# Fitting a helical minibinder to RecX

A surface that mixes exposed hydrocarbon with charged groups poses a chemical problem: a binder must cover the greasy parts without stripping water from charges it cannot pair. This site on the regulatory protein RecX from Gordonia is such a surface, with several arginines and a histidine among nonpolar, amide and acidic side chains.

The target sequence is: MNEASDPEQTRRRRDSDPDRKGPSAWDSALRLLGVRARSRTEMRERLMRKGFEADVVDEVMARLERHNLLDDEEFASEWVRSRHLNSGKGRLALRHELRTKGVDESIISEALADIDPDDERTIASGLVARKLTPSVVDRIGDDRAERDKAMRRLVGMLVRRGYSQSLAFEVVGEALSALRSG

The starting minibinder, 64 residues long, is: MKLDPEKMSEEELLETVSYLSEIINILRAKLVASGGSDEEIKEAFDFLVDLNVDVYFEYWKRYL

Predicted starting complex, target first:
């Protein structure tokens, strides 16, 4: 049931076309928000992909804005937390993901500034530890060439995930040094 | 391609790391935008990441 506050809002013929089956554009937007936060760009794209006409989507977006149901700052903060914790992404990768979601650069920078450097190092260390299986450790042994190969491979893996080179070398260097300490 | 980190000065190593890092960041952005599907961009990205790691590794071995 719509909360009637504007006759123009309540008479959306294209939104309530008798020939159209399924939820209205407004209902669809609310269902998407019920799953998780969405950036403004993602919401618009999802509604367009559901087949709603652009002018209908524009009206829904304006309505969402008026009710403060879209918050790119909140979206970015939650995206960073979730992707960092669940997928092990470093801040360089997270920045590009948020850009793809259409989030303003200043908001992205604020969200990334909230990453605790100790947490980023801990996650990177866990990724490295999972790659240092007993067979890998045995292959390295006391062989400097094999250690250097492992260093390059593990650092490359972290850099590909969006960790800085300096952090990656610190983390991998510590892990490989720990194998030799006795 | 023709880089030999062992023959590079400290300044050359750092300048090269900075330059390659910027190109890598551009390629990462293209891969994110394409959903990771552009094979030529992926190959260039992987090659340059490995090259930049080699350059920084020489710096790290000498100075860190």
């Amino acid at each position: 049931m719509n909360e009637a506050s504007d006759p123009e809002q309540t008479r959306r013929r294209r939104d309530s076309d008798p020939d159209r089956k399924g939820p209205s554009a407004w209902d669809s937007a609310l269902r998407l928000l019920g799953v998780r936060a969405r950036s403004r760009t993602e919401m618009r794209e999802r509604l367009m992909r559901k087949g709603f006409e652009a002018d209908v989507v524009d009206e829904v977006m304006a309505r969402l804005e008026r009710h403060n149901l879209l918050d790119d700052e909140e979206f970015a903060s939650e995206w960073v937390r979730s992707r960092h914790l669940n997928s092990g992404k470093g801040r360089l990768a997270l920045r590009h993901e948020l850009r793809t979601k259409g989030v303003d650069e200043s908001i992205i920078s604020e969200a990334l500034a909230d990453i605790d450097p100790d947490d980023e190092r801990t996650i990177a260390s866990g990724l490295v530890a999972r790659k240092l299986t007993p067979s890998v450790v045995d292959r390295i042994g006391d062989d400097r060439a094999e250690r250097d190969k492992a260093m390059r491979r593990l650092v490359g893996m972290l850099v590909r995930r969006g960790y800085s080179q300096s952090l990656a070398f610190e983390v991998v260097g510590e892990a490989l040094s720990a194998l030799r300490s006795g | 391609m023709k880089l030999d980190p062992e023959k590079m000065s400290e300044e050359e190593l750092l300048e090269t790391v900075s330059y390659l890092s910027e190109i890598i960041n551009i390629l990462r952005a293209k891969l994110v935008a394409s959903g990771g599907s552009d094979e030529e961009i992926k190959e260039a990205f992987d090659f340059l990441v490995d090259l930049n790691v080699d350059v920084y590794f020489e710096y790290w071995k000498r100075y860190l």

All structures and outcomes here are computed predictions, with no measurement of affinity behind them. Each variant makes one substitution in the reference, meaning the best design so far. Residues numbered up to 64 are the binder's, and all target residues discussed have higher numbers.

## 1. A29G

What happens when A29G removes a methyl group from the binder's first helix?

The variant scores above the starting design and becomes the reference, so G29 is carried forward. A29 rests against target H96, whereas glycine only grazes it. Removing the methyl may give the histidine room to settle against the helix, though the contacts alone do not explain the gain.

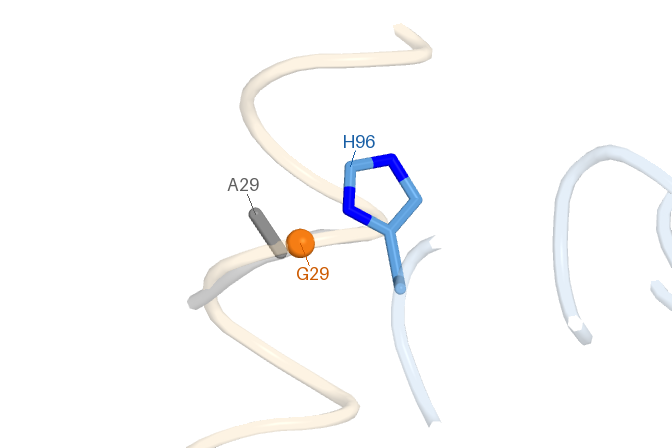
A29G beside target H96, with the old side chain in gray, the new in orange and target residues in blue. Throughout, dashed lines are the polar contacts of just the one model drawn; the discussion ignores those that don't recur across predictions.

## 2. N25L

How does N25L, which trades an amide for hydrocarbon in the first helix, fare?

It is predicted to diminish binding. N25 lies against target H96 and forms both side-chain and backbone hydrogen bonds with it. Leucine keeps the packing and the backbone bond, but its side chain cannot hydrogen-bond, and binder R28 also loses touch with target L92. The missing polar link is a plausible cause.

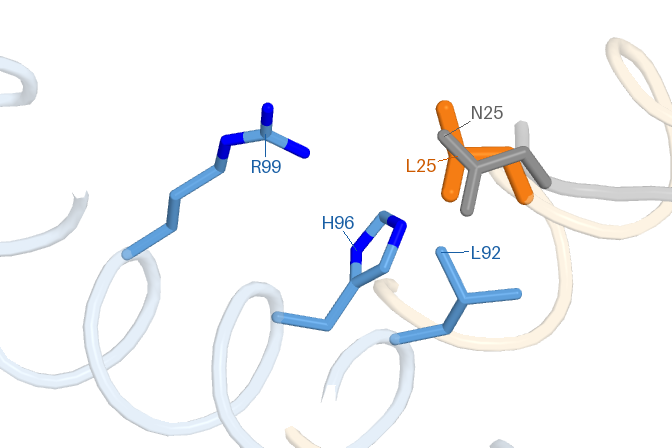
N25L with target L92, H96 and R99.

## 3. D54R

What does reversing a charge in the second helix with D54R do?

The variant scores about level with the reference. The salt bridge from D54 to target R152 gives way to a glancing contact, but binder K61 also ceases to sit near the like charge of R152. Lost attraction and relieved repulsion may offset each other.

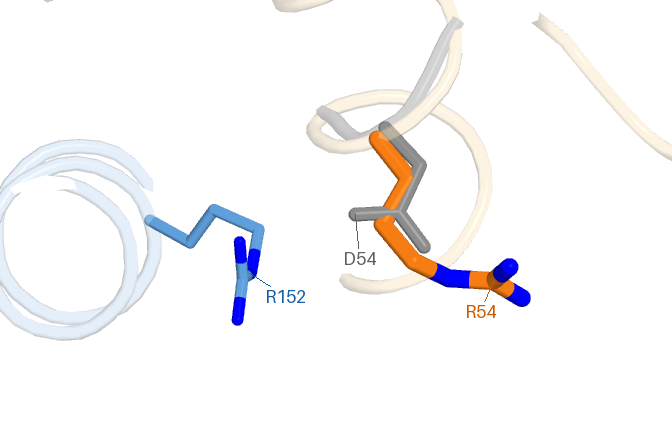
D54R beside target R152.

## 4. R28N

How does the complex respond to R28N, a shorter, neutral side chain in the first helix?

The substitution is predicted to destabilize it. In the reference, R28 stretches across target L92, A93 and H96 and donates a hydrogen bond to the backbone of V159. Asparagine retains only the H96 contact, probably because it is too short to span these two parts of the target.

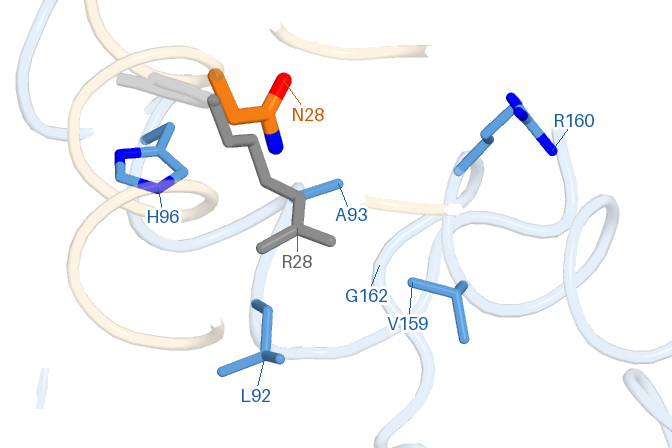
R28N with target L92, A93, H96, V159, R160 and G162.

## 5. V49I

Does the extra carbon of V49I in the second helix matter?

Predicted binding is essentially unchanged. Valine and isoleucine both nestle against target V159 and R160. The site appears to accommodate the larger branched side chain without offering it a new partner.

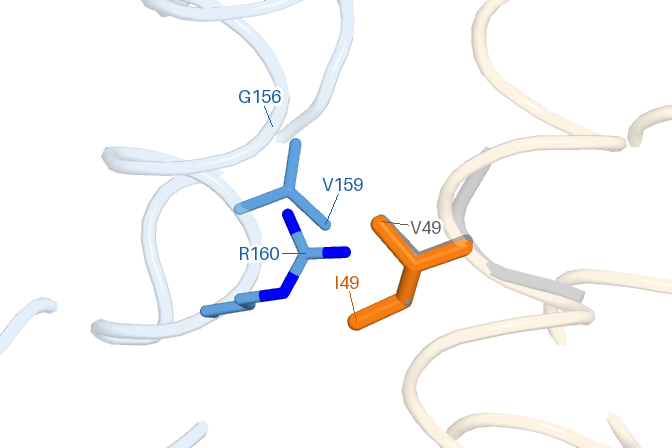
V49I with target G156, V159 and R160.

## 6. Y56L

What follows when Y56L replaces an aromatic ring in the second helix?

This variant scores below the reference. Y56 covers target Q165, S166 and F169, while leucine misses S166. Binder V53 also loses its F169 contact and its backbone hydrogen bond with Q165. A new hydrogen bond from binder S21 to Q165 and the separation of K61 from R152 apparently cannot make up for the reduced coverage.

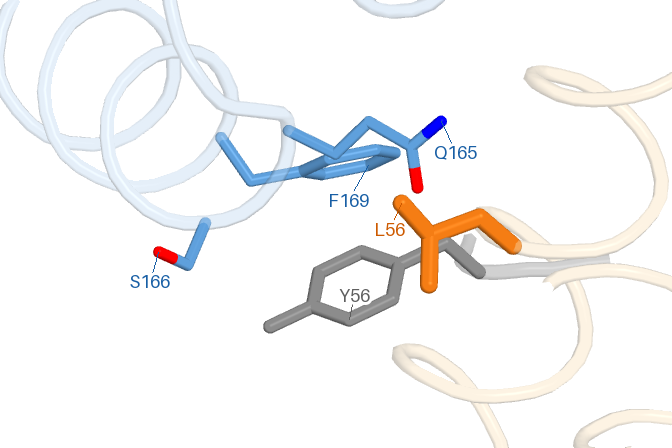
Y56L with target Q165, S166 and F169.

## 7. F57G

What is the effect of removing a whole side chain from the second helix with F57G?

The variant scores about the same as the reference. F57 contacts target D148, M151, R152 and F169, and glycine keeps only a faint touch on F169. The D54 salt bridge to R152 disappears, as does the unfavorable proximity of K61 to that arginine. The contacts do not explain why so much packing can go at so little cost.

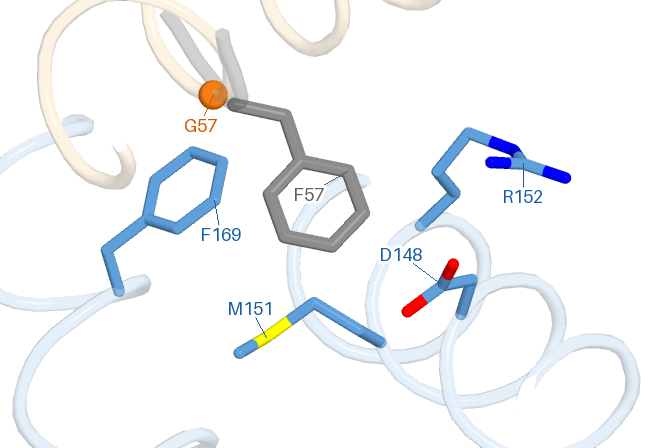
F57G with target D148, M151, R152 and F169.

## 8. V32A

Where does V32A, a trim to the first helix, leave the design?

It stays roughly even with the reference. V32 leans on target H96 and E97, while alanine reaches only H96, and binder R28 loses its contact with A93. These lost contacts seem to contribute little.

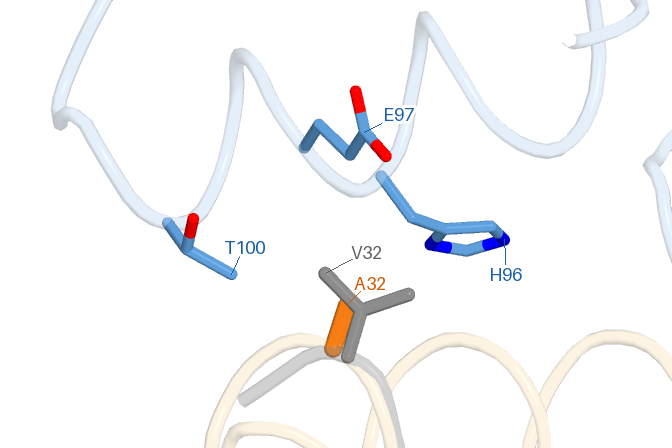
V32A with target H96, E97 and T100.

## 9. V32T

What if V32T puts a hydroxyl at the same position?

The predicted stability of the complex hardly moves. Threonine has nearly the shape of valine and preserves the contacts with target H96 and E97, although R28 again leaves A93. With such polar neighbors, a hydroxyl is plausibly as acceptable as a methyl.

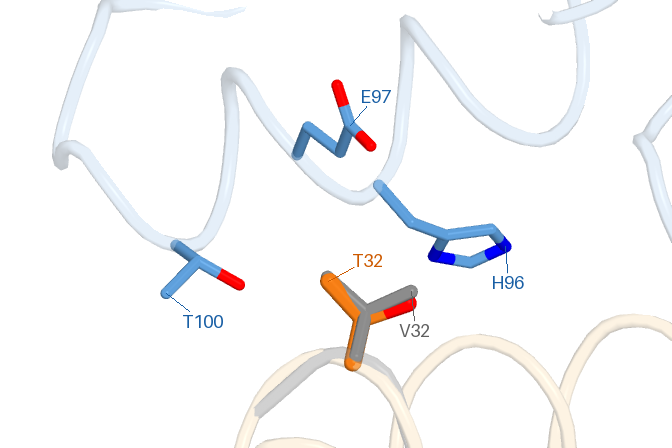
V32T with target H96, E97 and T100.

## 10. F57E

How does F57E, an acid in place of a ring in the second helix, compare?

It scores far below the reference. No reliable bound arrangement emerges, so the glutamate's contacts cannot be described. Because glycine is tolerated here, loss of the ring is unlikely to be the whole cause. More likely, a carboxylate is costly beside nonpolar target M151 and F169 and acidic D148, even with R152 nearby.

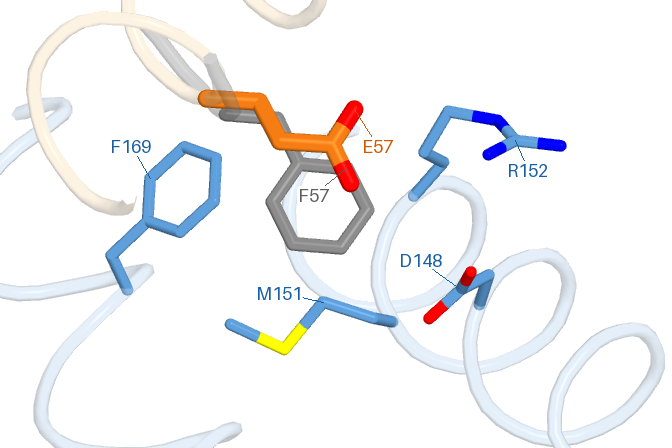
F57E with target D148, M151, R152 and F169.

## 11. A33T

Does enlarging a first-helix side chain with A33T change anything?

The variant is on a par with the reference. Alanine and threonine each just brush target T100. The position seems to lie at the rim of the interface, where the added methyl and hydroxyl find little to engage.

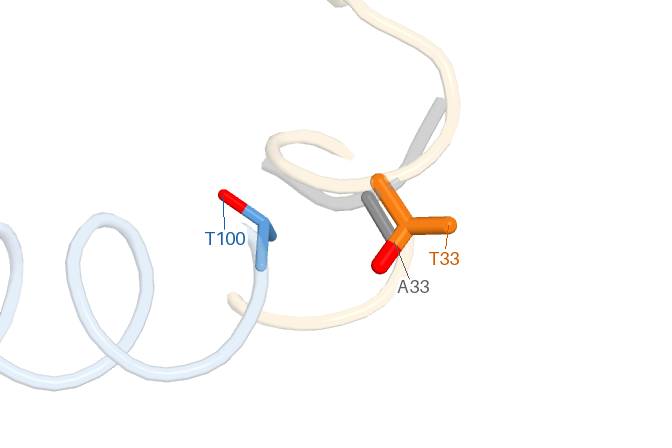
A33T beside target T100.

## 12. R28I

What comes of R28I, which puts a branched hydrocarbon in the first helix?

The substitution is predicted to diminish binding. Like asparagine, isoleucine holds on to target H96 but gives up L92, A93 and the hydrogen bond to the V159 backbone. A polar and a nonpolar replacement thus lose the same contacts, suggesting that this position needs arginine's reach and hydrogen-bonding tip.

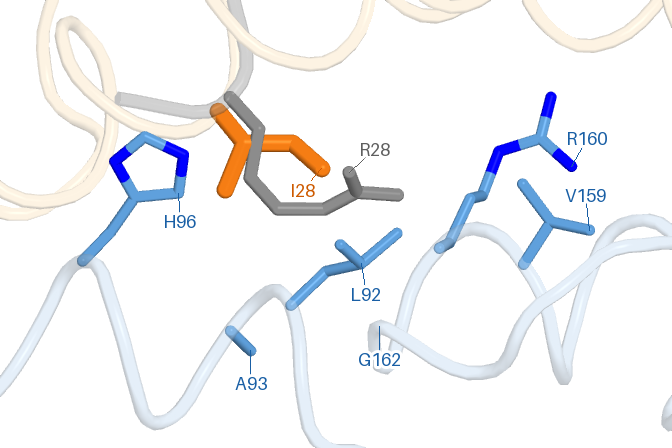
R28I with target L92, A93, H96, V159, R160 and G162.

## 13. N52D

How does turning an amide into an acid with N52D in the second helix affect the complex?

No appreciable change is predicted. N52 scarcely meets target Q165, whereas aspartate sits against it and accepts a hydrogen bond. Binder S21 also gains a bond to Q165, while the backbone bond between V53 and Q165 is lost. The glutamine may simply be exchanging partners, including water, for little net benefit.

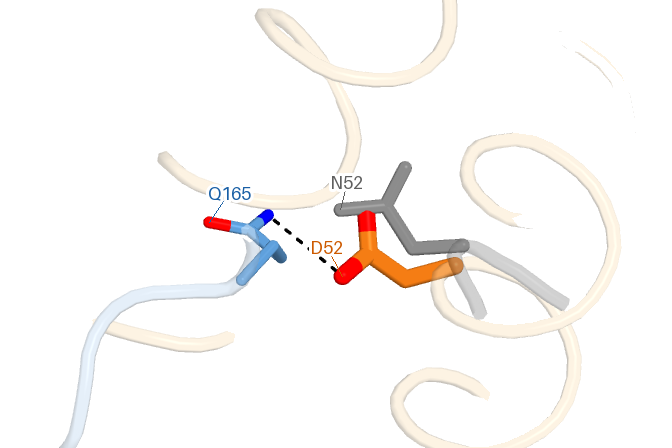
N52D beside target Q165.

## 14. V53I

What does a little more bulk from V53I do in the second helix?

The variant scores alongside the reference. Isoleucine keeps valine's contacts with target R152, V155 and F169, but the backbone hydrogen bond with Q165 goes, as does the contact between R28 and A93. Preserving the nonpolar packing may be what counts here.

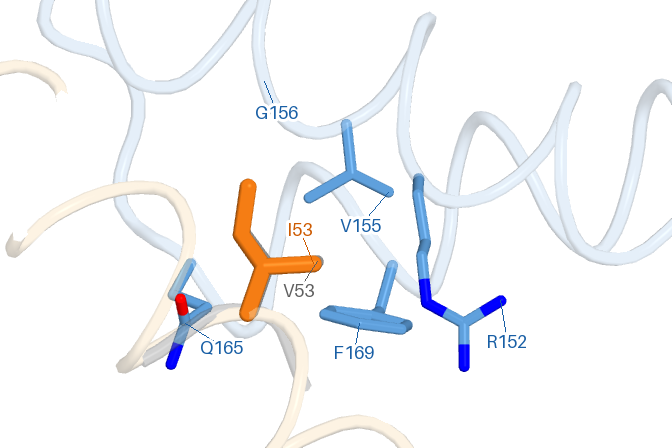
V53I with target R152, V155, G156, Q165 and F169.

## 15. Y56V

How does the design fare with Y56V, a small branched residue in the second helix?

This change is predicted to destabilize the complex. Valine touches target Q165 and F169 but not S166, and V53 again loses its links to Q165 and F169. K61 moves clear of R152, as it does with leucine. Both replacements suggest that tyrosine's length and broad ring suit this patch, although neither separates the role of the ring from that of its hydroxyl.

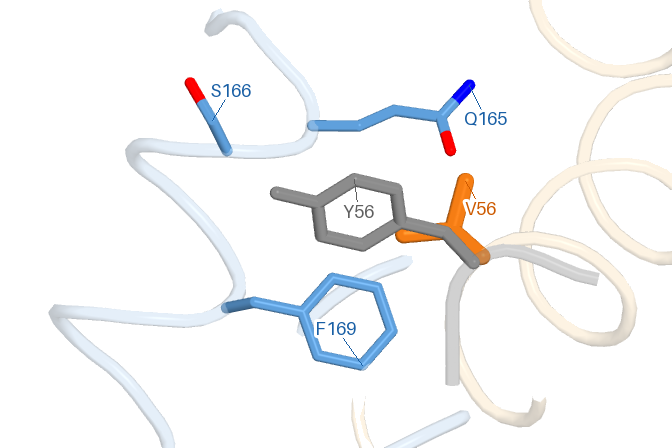
Y56V with target Q165, S166 and F169.

## 16. N52L

What results from making a second-helix position nonpolar with N52L?

Predicted binding holds steady. Leucine skims target V159 as well as Q165, which asparagine also only skims. Elsewhere, binder V17 meets Q165 and binder W60 meets G173, while the backbone bond between V53 and Q165 is lost. As with aspartate here, new contacts bring no evident advantage.

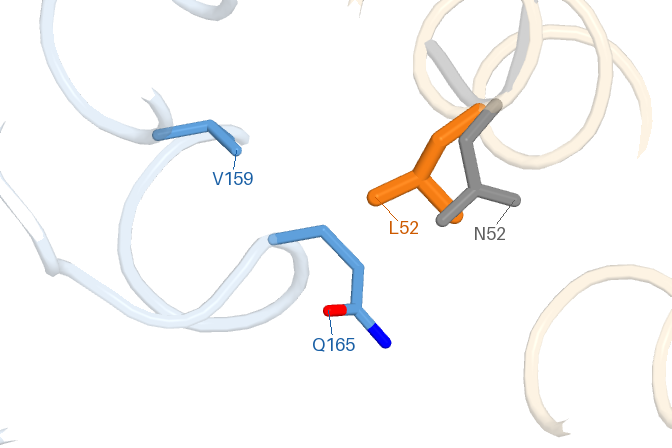
N52L with target V159 and Q165.

## 17. N25E

What happens when N25E places a longer, acidic side chain in the first helix?

The substitution is predicted to boost binding, and this variant becomes the reference, carrying E25 along with G29. Glutamate keeps both kinds of hydrogen bond to target H96, while its packing shifts from H96 to L92. R28 loses its A93 contact. The extra length may let E25 reach the leucine while holding the histidine, and its charge may suit this arginine-rich site.

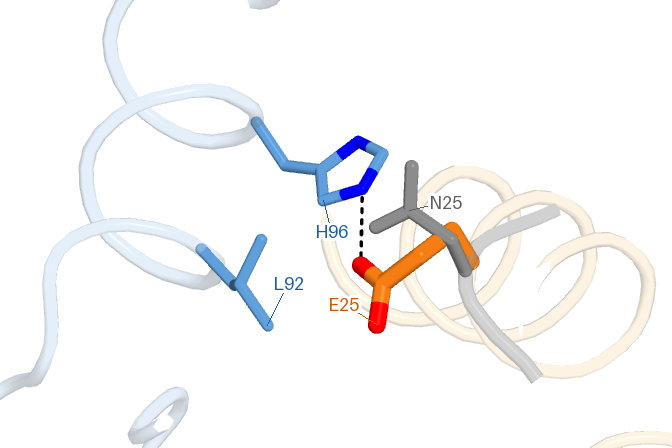
N25E with target L92 and H96.

## 18. E25Q

What does E25Q, which keeps that length but removes the charge, do?

The variant scores below the new reference, so E25 stays. Glutamine retains the hydrogen bonds to target H96 but loses the L92 contact. Length and hydrogen bonding alone therefore seem insufficient. The carboxylate may strengthen the interaction with histidine or position the side chain against the leucine.

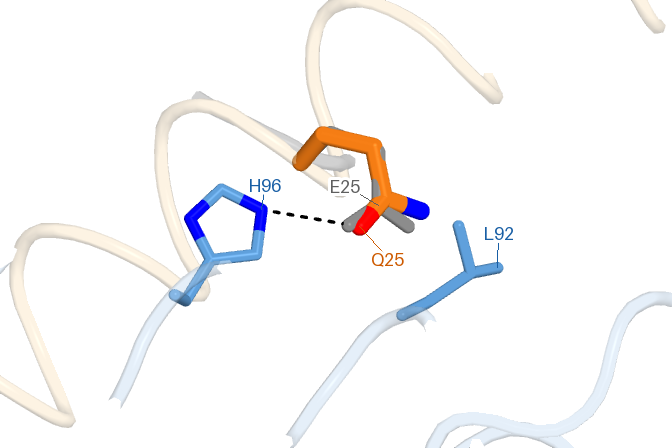
E25Q with target L92 and H96.

## What RecX wants from a binder

The best design combines A29G and N25E, scores far above the start and has a confidently predicted interface. Its sequence is: MKLDPEKMSEEELLETVSYLSEIIEILRGKLVASGGSDEEIKEAFDFLVDLNVDVYFEYWKRYL

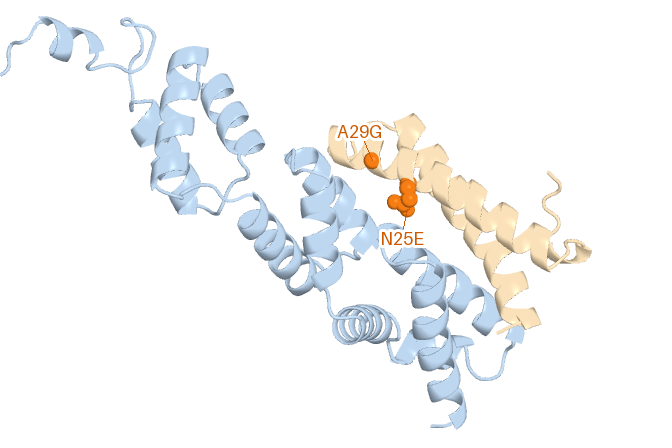
The whole final complex, with the target in pale blue, the binder in pale orange and the A29G and N25E substitutions as orange spheres.

On the binder's first helix, the predictions favor a close fit around target H96. Position 25 does best with glutamate, which hydrogen-bonds to H96 and touches L92, and position 29 prefers glycine to alanine. Position 28 favors arginine, which in the final model links H96 to the backbone of target V159 and R160.

On the second helix, they favor tyrosine at 56 across target Q165, S166 and F169, and accept either valine or isoleucine at 49 and 53. Binder F45, D46 and D50 surround target R160, the two acids forming salt bridges, and W60 lies against M151 and F169, but no variant tests these four positions. Positions 32, 33, 52 and 54 tolerate the substitutions tried without improving.

The predictions argue against leucine or glutamine at 25, shorter side chains at 28 and smaller aliphatic ones at 56. Above all they disfavor glutamate at 57, where a negative charge beside the target's nonpolar patch appears far more costly than having no side chain at all.